# Fitting an antibody to ribosomal protein bL25

How do you grip a surface where acids, bases and greasy side chains sit close together? Covering a hydrophobic patch can also strip water from a neighboring charge, which then needs a new partner. That is the problem at this site on Marinomonas sp. large ribosomal subunit protein bL25 (rplY).

Target: MSLSINAVARTQEGKGASRRLRNEGLVPAVIYGGETAPVSISFKDNELLKAVGTPGFLTGLVEVTVEGKTEQVLVKALQRHPSTGAVMHMDLQRAQADKAITTRVPLSFINAAQSEGVSKQGGRLTVESKLAEVRCLPANLPEVLTVDVIKGQLDQIFHLSDVILPEGVELVSLLKGEDHDQPIARIGKSKR

Starting antibody Fv: VH: QVQLVQSGAEVKKPGASVKLSCKASGYTFTKYHINWVRQAPGKGLEWIARINPNSGKTQYNEKFKGRATLTADKSTSTAYMQLSSLRSEDTAVYFCARDTYTYDSGYPEYFDYWGQGTTVTVSS VL: DIVMTQSPSSLSASVGDRVTITCKASQDINNDVAWYQQKPGKAPKALIYAASSLQSGVPDRFTGSGSGTDFTLTISSLQPEDFADYFCQQSYYVPHTFGGGTKVEIK

This is the structural model for those sequences.
Amino acid sequence: MSLSINAVARTQEGKGASRRLRNEGLVPAVIYGGETAPVSISFKDNELLKAVGTPGFLTGLVEVTVEGKTEQVLVKALQRHPSTGAVMHMDLQRAQADKAITTRVPLSFINAAQSEGVSKQGGRLTVESKLAEVRCLPANLPEVLTVDVIKGQLDQIFHLSDVILPEGVELVSLLKGEDHDQPIARIGKSKR
Amino acid sequence: QVQLVQSGAEVKKPGASVKLSCKASGYTFTKYHINWVRQAPGKGLEWIARINPNSGKTQYNEKFKGRATLTADKSTSTAYMQLSSLRSEDTAVYFCARDTYTYDSGYPEYFDYWGQGTTVTVSS
Amino acid sequence: DIVMTQSPSSLSASVGDRVTITCKASQDINNDVAWYQQKPGKAPKALIYAASSLQSGVPDRFTGSGSGTDFTLTISSLQPEDFADYFCQQSYYVPHTFGGGTKVEIK
Repeated sequence: MSLSINAVARTQEGKGASRRLRNEGLVPAVIYGGETAPVSISFKDNELLKAVGTPGFLTGLVEVTVEGKTEQVLVKALQRHPSTGAVMHMDLQRAQADKAITTRVPLSFINAAQSEGVSKQGGRLTVESKLAEVRCLPANLPEVLTVDVIKGQLDQIFHLSDVILPEGVELVSLLKGEDHDQPIARIGKSKR
Repeated sequence: QVQLVQSGAEVKKPGASVKLSCKASGYTFTKYHINWVRQAPGKGLEWIARINPNSGKTQYNEKFKGRATLTADKSTSTAYMQLSSLRSEDTAVYFCARDTYTYDSGYPEYFDYWGQGTTVTVSS
Repeated sequence: DIVMTQSPSSLSASVGDRVTITCKASQDINNDVAWYQQKPGKAPKALIYAASSLQSGVPDRFTGSGSGTDFTLTISSLQPEDFADYFCQQSYYVPHTFGGGTKVEIK
């Protein structure tokens, strides 16, 4: 599912301009990266609030339309008001179709209940990592990466190398060497 | 105070082997990787390999795979590198260095403390 | 292997000068760059890690910047003790690779 949001170009910058935009129900943001200059934009607060609440918006590719021109971006930073949680500013990085991107993708552990470790040996799956950093072309960016734990035994530890990778997707930690194959989940004893 | 102290200079003939040591102190030896890096005369730095002293797991630069062997002795807090089938182009200063990577932090990775270096000269 | 192209290979500068050294990676390496100083006959010493973070005990006249492929080490006001060789290093890919070095000579 393609995630998209409309934005308006802005020429007013700085702390004073940002406060005035927020008072008018607008959230300042910047699109940067690639070969073009950074572009200052703003989002309508209500539209941004809805978008941020949509799964995949903060972790996946987003289409941002500015004055009829659409760009694919990744949310790289988001500033929130400490007491209200309102989005105050966003940094967006351009994704180019022919250049690899690096971002974090959710992990999904499947079949734990059917595993021998959980179903017969009194174990419970404990997830130690909910995200994994991937490198891929934008077109290959998965929404989620799956770890199949069906063969899991009590006290078994699952590692990044157990992640099922779609074609064109690499785990950044494993690019650094086999000794970076970190634990991501384990089946341990549970109380009954 | 973190300190890495390396063994003394070595002079070897082509075809021989050398085993260099790197004794760590001032930190928990098993918590950090030890890397080996060399610097040939008039050349830059070249990464050879690293070892996890706790597990003994290693990662080698393919250029040195089959010739370099890393080990670690937990009881003496000492890392070792053996380099076999020496050639004249292996003449260099060899450094050990502590890697900041741990499974707890995982990031960033860089060498925060270095040994003083061991000169290995290979000549016929 | 990732090639780290460091420039210049040498430079001469006076005390108080602003010095800039660059490294270009052959592929995107995020911010996994460190900078080291090496004085003659001594081991390298870490200055900057994660492209821009200052190592403890290093003077704040050293700054690092960059992301992706282009990285810079800047010395804002060169001091006599800054005469040394400087190296960048990437740690994003195995094997880890270093730039060719920059020799900084004080006039």

Every structure and outcome here is computed, and none has been confirmed by experiment. H: and L: mark the antibody's heavy and light chains, each numbered sequentially, and unprefixed residues belong to the target. Each trial is compared with the baseline, the best design so far.

## 1. H:R50T/H:Q59H

H:Arg50 forms a salt bridge with Asp179 and hydrogen-bonds to His180 and the Lys176 backbone. H:Gln59 touches Gly177 and the Glu178 backbone. Do these swaps make the binder stickier?

Prediction: No, less sticky. No reliable pose emerges, perhaps because short, neutral threonine cannot replace arginine's polar network.

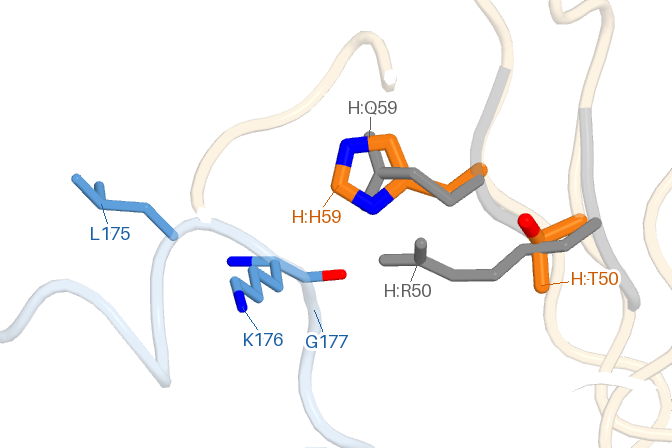
H:R50T/H:Q59H near Lys176 and Gly177, with old side chains gray, new ones orange and target residues blue. Throughout, dashed lines are the polar contacts of just the one model drawn; a bond that most other predictions lack is treated as absent in the text.

## 2. H:Y101T/L:N30T/L:V94Y

H:Tyr101 contacts His180 and Gln182, L:Val94 contacts Leu175 and Lys176, and L:Asn30 has no steady partner. What happens when all three change?

Prediction: Binding decreases. The pose is uncertain, though losing the ring against His180 may contribute.

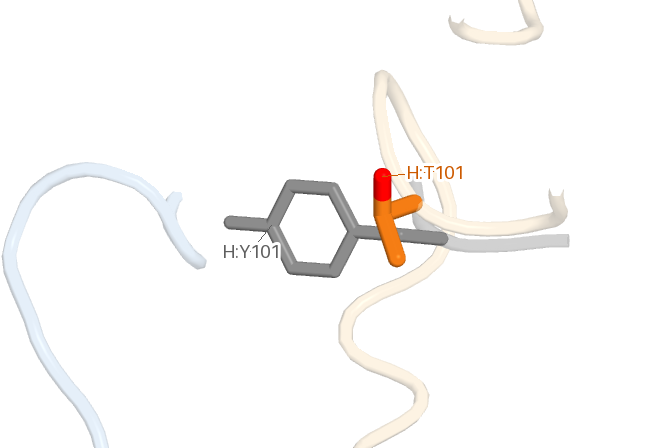
H:Y101T, with no target residue near enough to draw.

## 3. L:N30S/L:V94T/L:H96Y

Of these residues, only L:Val94 steadily touches the target, including a backbone hydrogen bond with Leu175. Are the swaps good or bad for binding?

Prediction: Good, and all three enter the baseline. L:Ser30 hydrogen-bonds to Glu133, L:Thr94 rests against Lys176, and L:Tyr96 grazes Lys176 and His180. Elsewhere, H:His33 meets Asp179 while H:Gln59 lets go. A small hydroxyl plausibly suits Glu133, but the credit cannot be divided.

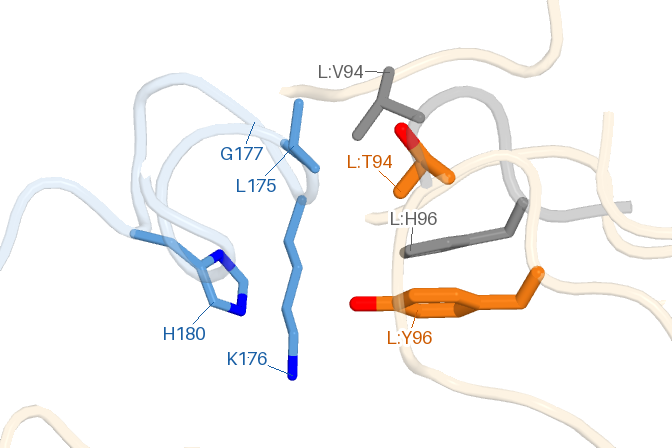
L:V94T/L:H96Y beside Leu175, Lys176 and His180.

## 4. L:S30I/L:T94V

L:Ser30 bonds to Glu133 and L:Thr94 touches Lys176. Would you expect hydrophobic replacements to help engagement?

Prediction: No, they should greatly hinder it. No dependable pose forms. Isoleucine's side chain cannot hydrogen-bond to Glu133, which may be part of the cost.

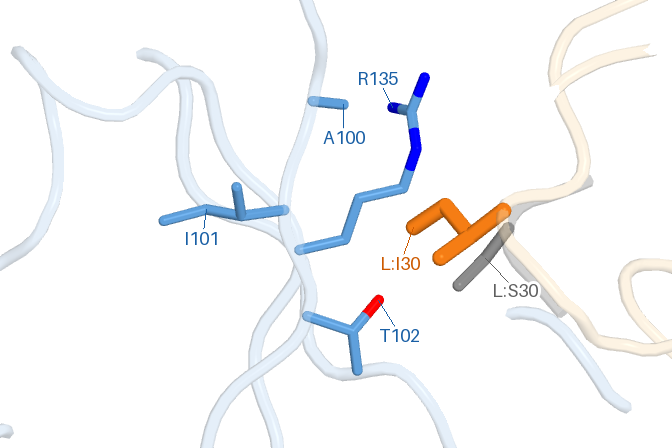
L:S30I near Ile101, Thr102 and Arg135.

## 5. H:H33Y/H:Y101W

H:His33 lies against Asp179, and H:Tyr101 against His180 and Gln182. Would you keep or drop a variant with larger rings?

Prediction: Keep it; binding improves, making this the baseline. H:Tyr33 hydrogen-bonds to Asp179 and touches His180, while H:Trp101 spans Asp179, His180 and Gln182. Together they probably cover this loop more fully.

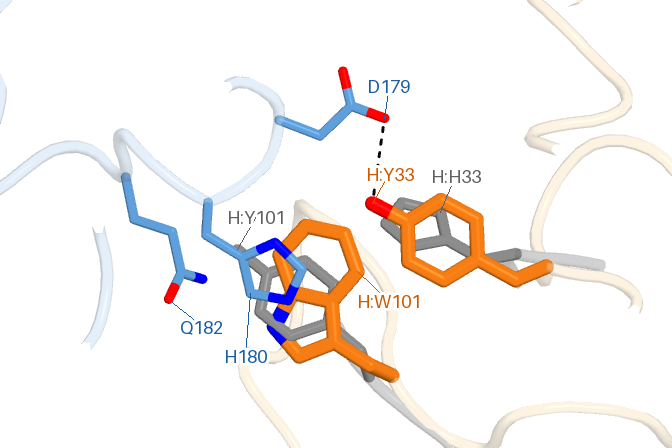
H:H33Y/H:Y101W with Asp179, His180 and Gln182.

## 6. L:Y92I/L:Y93N

L:Tyr92 hydrogen-bonds to Thr102, leans on Arg135 and Val172, and bonds through its backbone to Lys176. L:Tyr93 covers Leu175. Does replacing both hurt?

Prediction: Yes, binding suffers badly. The complex has no convincing arrangement, possibly because the smaller side chains leave the hydrophobic patch poorly covered.

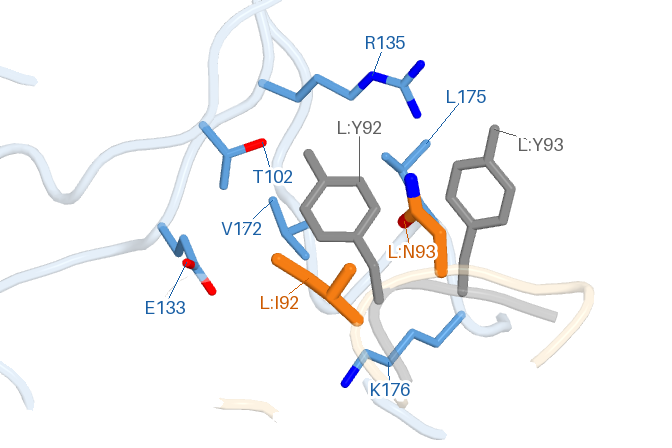
L:Y92I/L:Y93N near Thr102, Arg135, Val172 and Leu175.

## 7. H:Y33H/L:Y92W

H:Tyr33 holds Asp179 and His180, while L:Tyr92 sits among Thr102, Arg135 and Val172. Do different rings make the binder stickier?

Prediction: No, far less sticky. The pose is unresolved. Both hydroxyls disappear and both rings change shape, so either swap could be responsible.

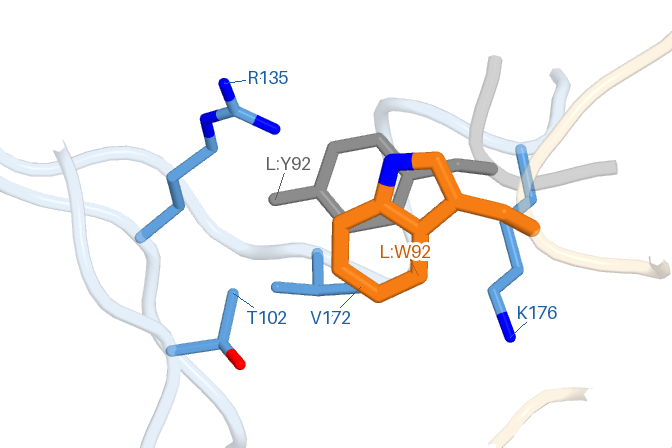
L:Y92W among Thr102, Arg135, Val172 and Lys176.

## 8. H:Y33H/L:T94W

H:Tyr33 contacts Asp179 and His180, whereas L:Thr94 has no steady partner in this baseline. What happens to binding with this pair?

Prediction: It decreases sharply. H:His33 still touches Asp179 but loses the hydrogen bond and the His180 contact. L:Trp94 reaches His180 and bonds to the Lys176 backbone, which H:Arg50 releases. The bulky newcomer may disturb existing interactions, though its effect is not isolated.

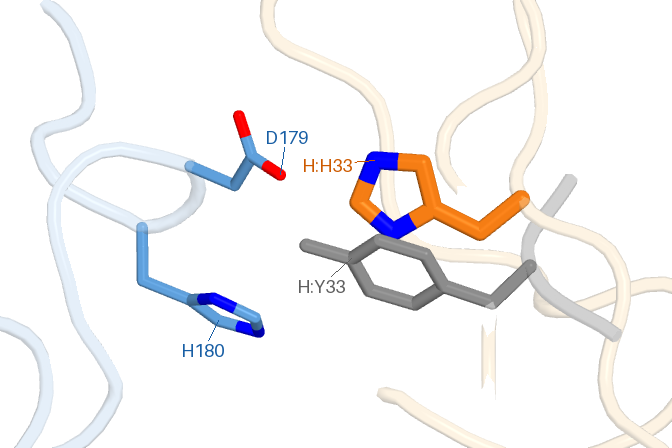
H:Y33H beside Asp179 and His180.

## 9. H:W101Y

H:Trp101 lies across Asp179, His180 and Gln182. Is tyrosine here good or bad for binding?

Prediction: Bad. H:Tyr101 still touches His180 and Gln182 and bonds to the Asp179 backbone, but L:Asp28 loses several contacts. This lone swap supports tryptophan, whose broader ring may seat the whole antibody better.

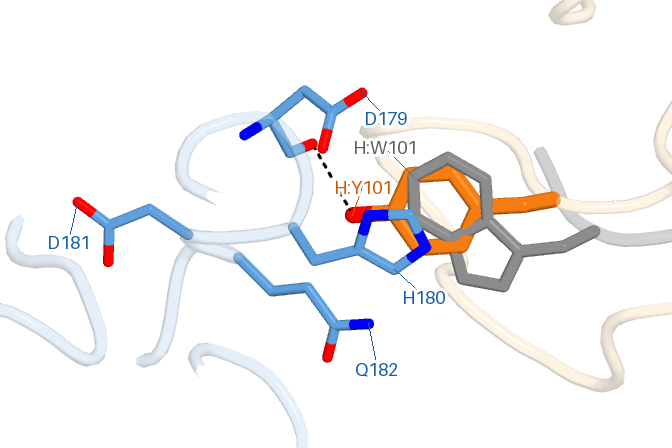
H:W101Y with Asp179, His180, Asp181 and Gln182.

## 10. H:Y33H/L:D28S

H:Tyr33 engages Asp179 and His180. L:Asp28 forms a salt bridge with Lys76 and contacts Gln93, Ile101 and Thr102. Keep this variant or drop it?

Prediction: Drop it; binding suffers greatly, with no trustworthy pose. Losing the charge may matter, but H:Y33H also appears in two other steep declines.

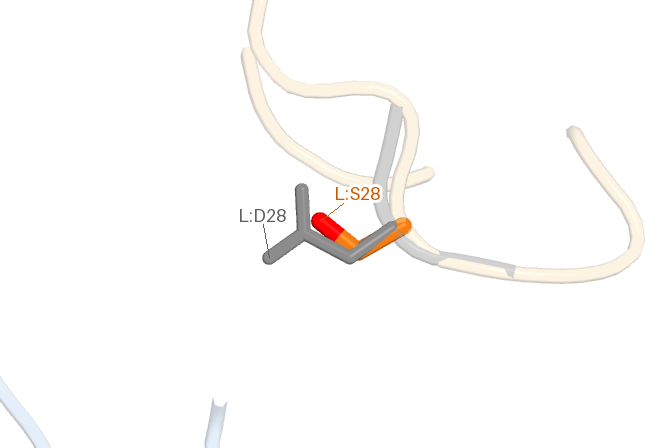
L:D28S, with no target residue within drawing range.

## 11. L:D32Y/L:Y93Q

L:Asp32 forms a salt bridge with Lys176 but also sits near negatively charged Glu133. L:Tyr93 rests on Leu175. Do these swaps hurt binding?

Prediction: No, they help, and both join the baseline. L:Tyr32 hydrogen-bonds to Glu133 and lies against Val172 and Lys176. L:Gln93 keeps the Leu175 contact and bonds to Arg135. Relieving repulsion and adding packing may outweigh the lost salt bridge.

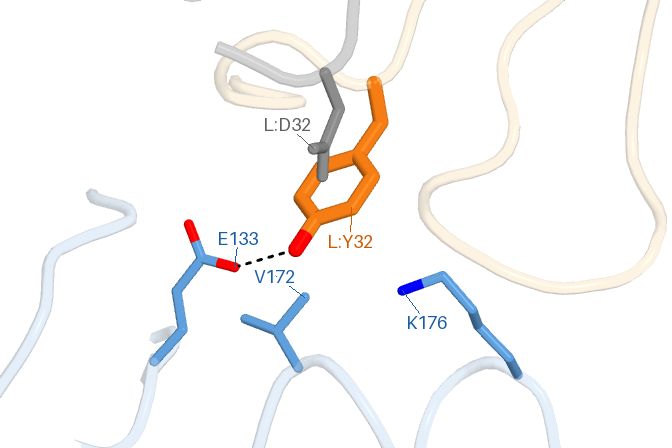
L:D32Y beside Glu133, Val172 and Lys176.

## 12. H:Y33R/H:G106Y/L:S30H

H:Tyr33 covers Asp179 and His180, H:Gly106 brushes Gln182, and L:Ser30 contacts Thr102 and Glu133. Does this trio make the binder stickier?

Prediction: No, much less sticky. H:Arg33 pairs with Asp179, H:Tyr106 bonds to Arg104, and L:His30 retains the Glu133 bond. However, H:Arg50 loses its Asp179 salt bridge. The two arginines may compete, though the contacts do not clearly explain so large a drop.

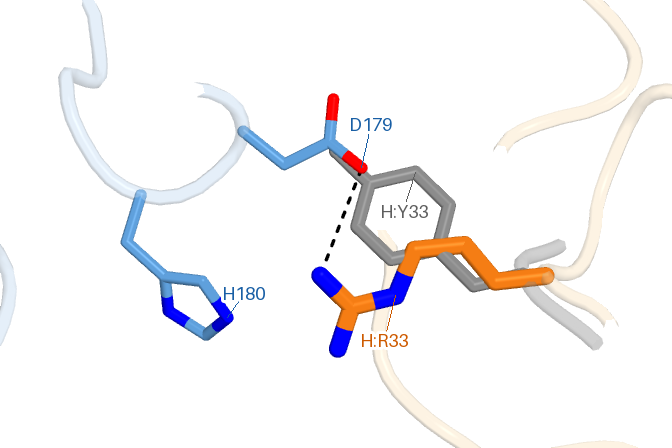
H:Y33R beside Asp179 and His180.

## 13. H:E109M/L:Y32D

H:Glu109 hydrogen-bonds to His180, and L:Tyr32 touches Glu133, Val172 and Lys176. What happens when both are replaced?

Prediction: Binding falls steeply, leaving no clear pose. Methionine is a poor hydrogen-bond partner, and aspartate probably restores the repulsion with Glu133.

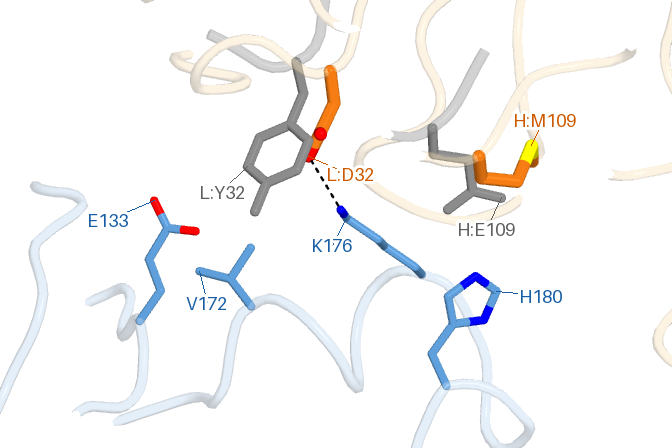
H:E109M/L:Y32D with Glu133, Val172, Lys176 and His180.

## 14. L:Y92W

L:Tyr92 bonds to Thr102 and nestles against Arg135, Val172 and Leu175. Is tryptophan alone good or bad for binding?

Prediction: Very bad. No reliable pose remains. Aromatic character seems insufficient, so this spot probably needs tyrosine's shape, its hydroxyl or both.

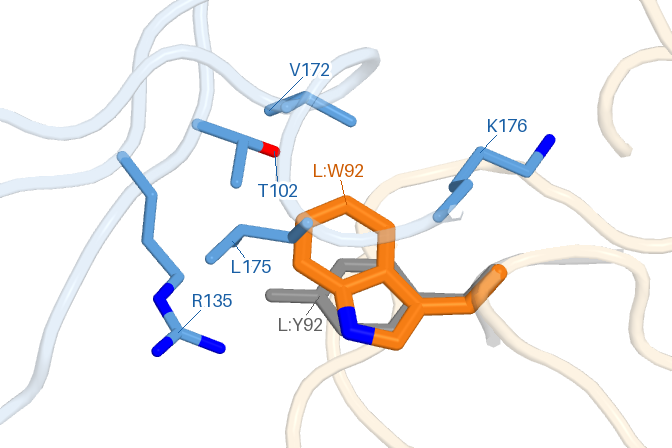
L:Y92W near Thr102, Arg135, Val172 and Leu175.

## 15. H:E109G

H:Glu109 meets the target through a hydrogen bond to His180. Would you expect glycine to help engagement?

Prediction: No, it should hinder it severely. The antibody's placement becomes uncertain. Glycine removes the carboxylate that partners His180 and may also loosen the antibody's loop.

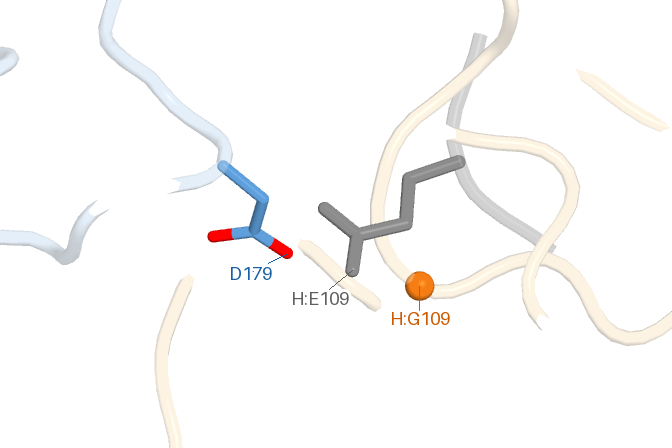
H:E109G with Asp179.

## What this target wants

The best design comes from trial 11 and carries H:H33Y/H:Y101W and L:N30S/L:D32Y/L:Y93Q/L:V94T/L:H96Y. It is predicted to bind far better than the start, with moderate confidence in the modelled interface.

Final sequence: VH: QVQLVQSGAEVKKPGASVKLSCKASGYTFTKYYINWVRQAPGKGLEWIARINPNSGKTQYNEKFKGRATLTADKSTSTAYMQLSSLRSEDTAVYFCARDTWTYDSGYPEYFDYWGQGTTVTVSS VL: DIVMTQSPSSLSASVGDRVTITCKASQDISNYVAWYQQKPGKAPKALIYAASSLQSGVPDRFTGSGSGTDFTLTISSLQPEDFADYFCQQSYQTPYTFGGGTKVEIK

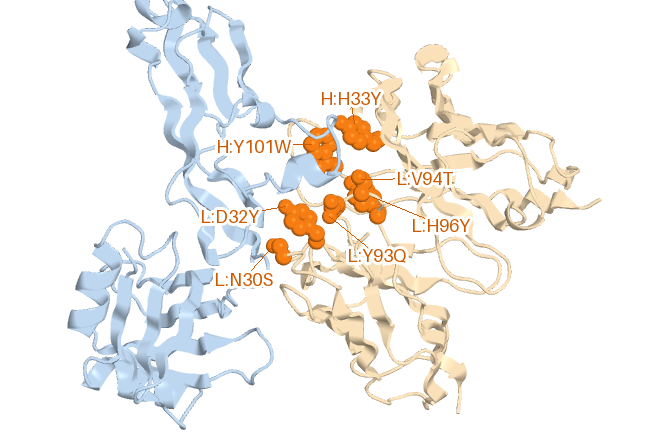
The final complex, with the target pale blue, the binder pale orange and side chains that differ from the start as orange spheres.

Along the Asp179 to Pro183 loop, the predictions favor broad rings backed by polar partners. H:Tyr33, H:Trp101 and H:Tyr103 supply the rings, while H:Arg50 pairs with Asp179 and H:Glu109 with His180.

Around Val172 and Leu175, they favor neutral side chains that both pack and hydrogen-bond: L:Tyr32 to Glu133, L:Tyr92 to Thr102 and L:Gln93 to Arg135. Compact L:Asp28, L:Ser30 and L:Thr94 complete this side.

Single swaps support H:Trp101, L:Tyr92 and H:Glu109, while the other preferences rest on grouped swaps or modelled contacts. The predictions argue against an acid beside Glu133, a second arginine at Asp179, bulky rings in place of L:Thr94, and treating tyrosine and tryptophan as interchangeable.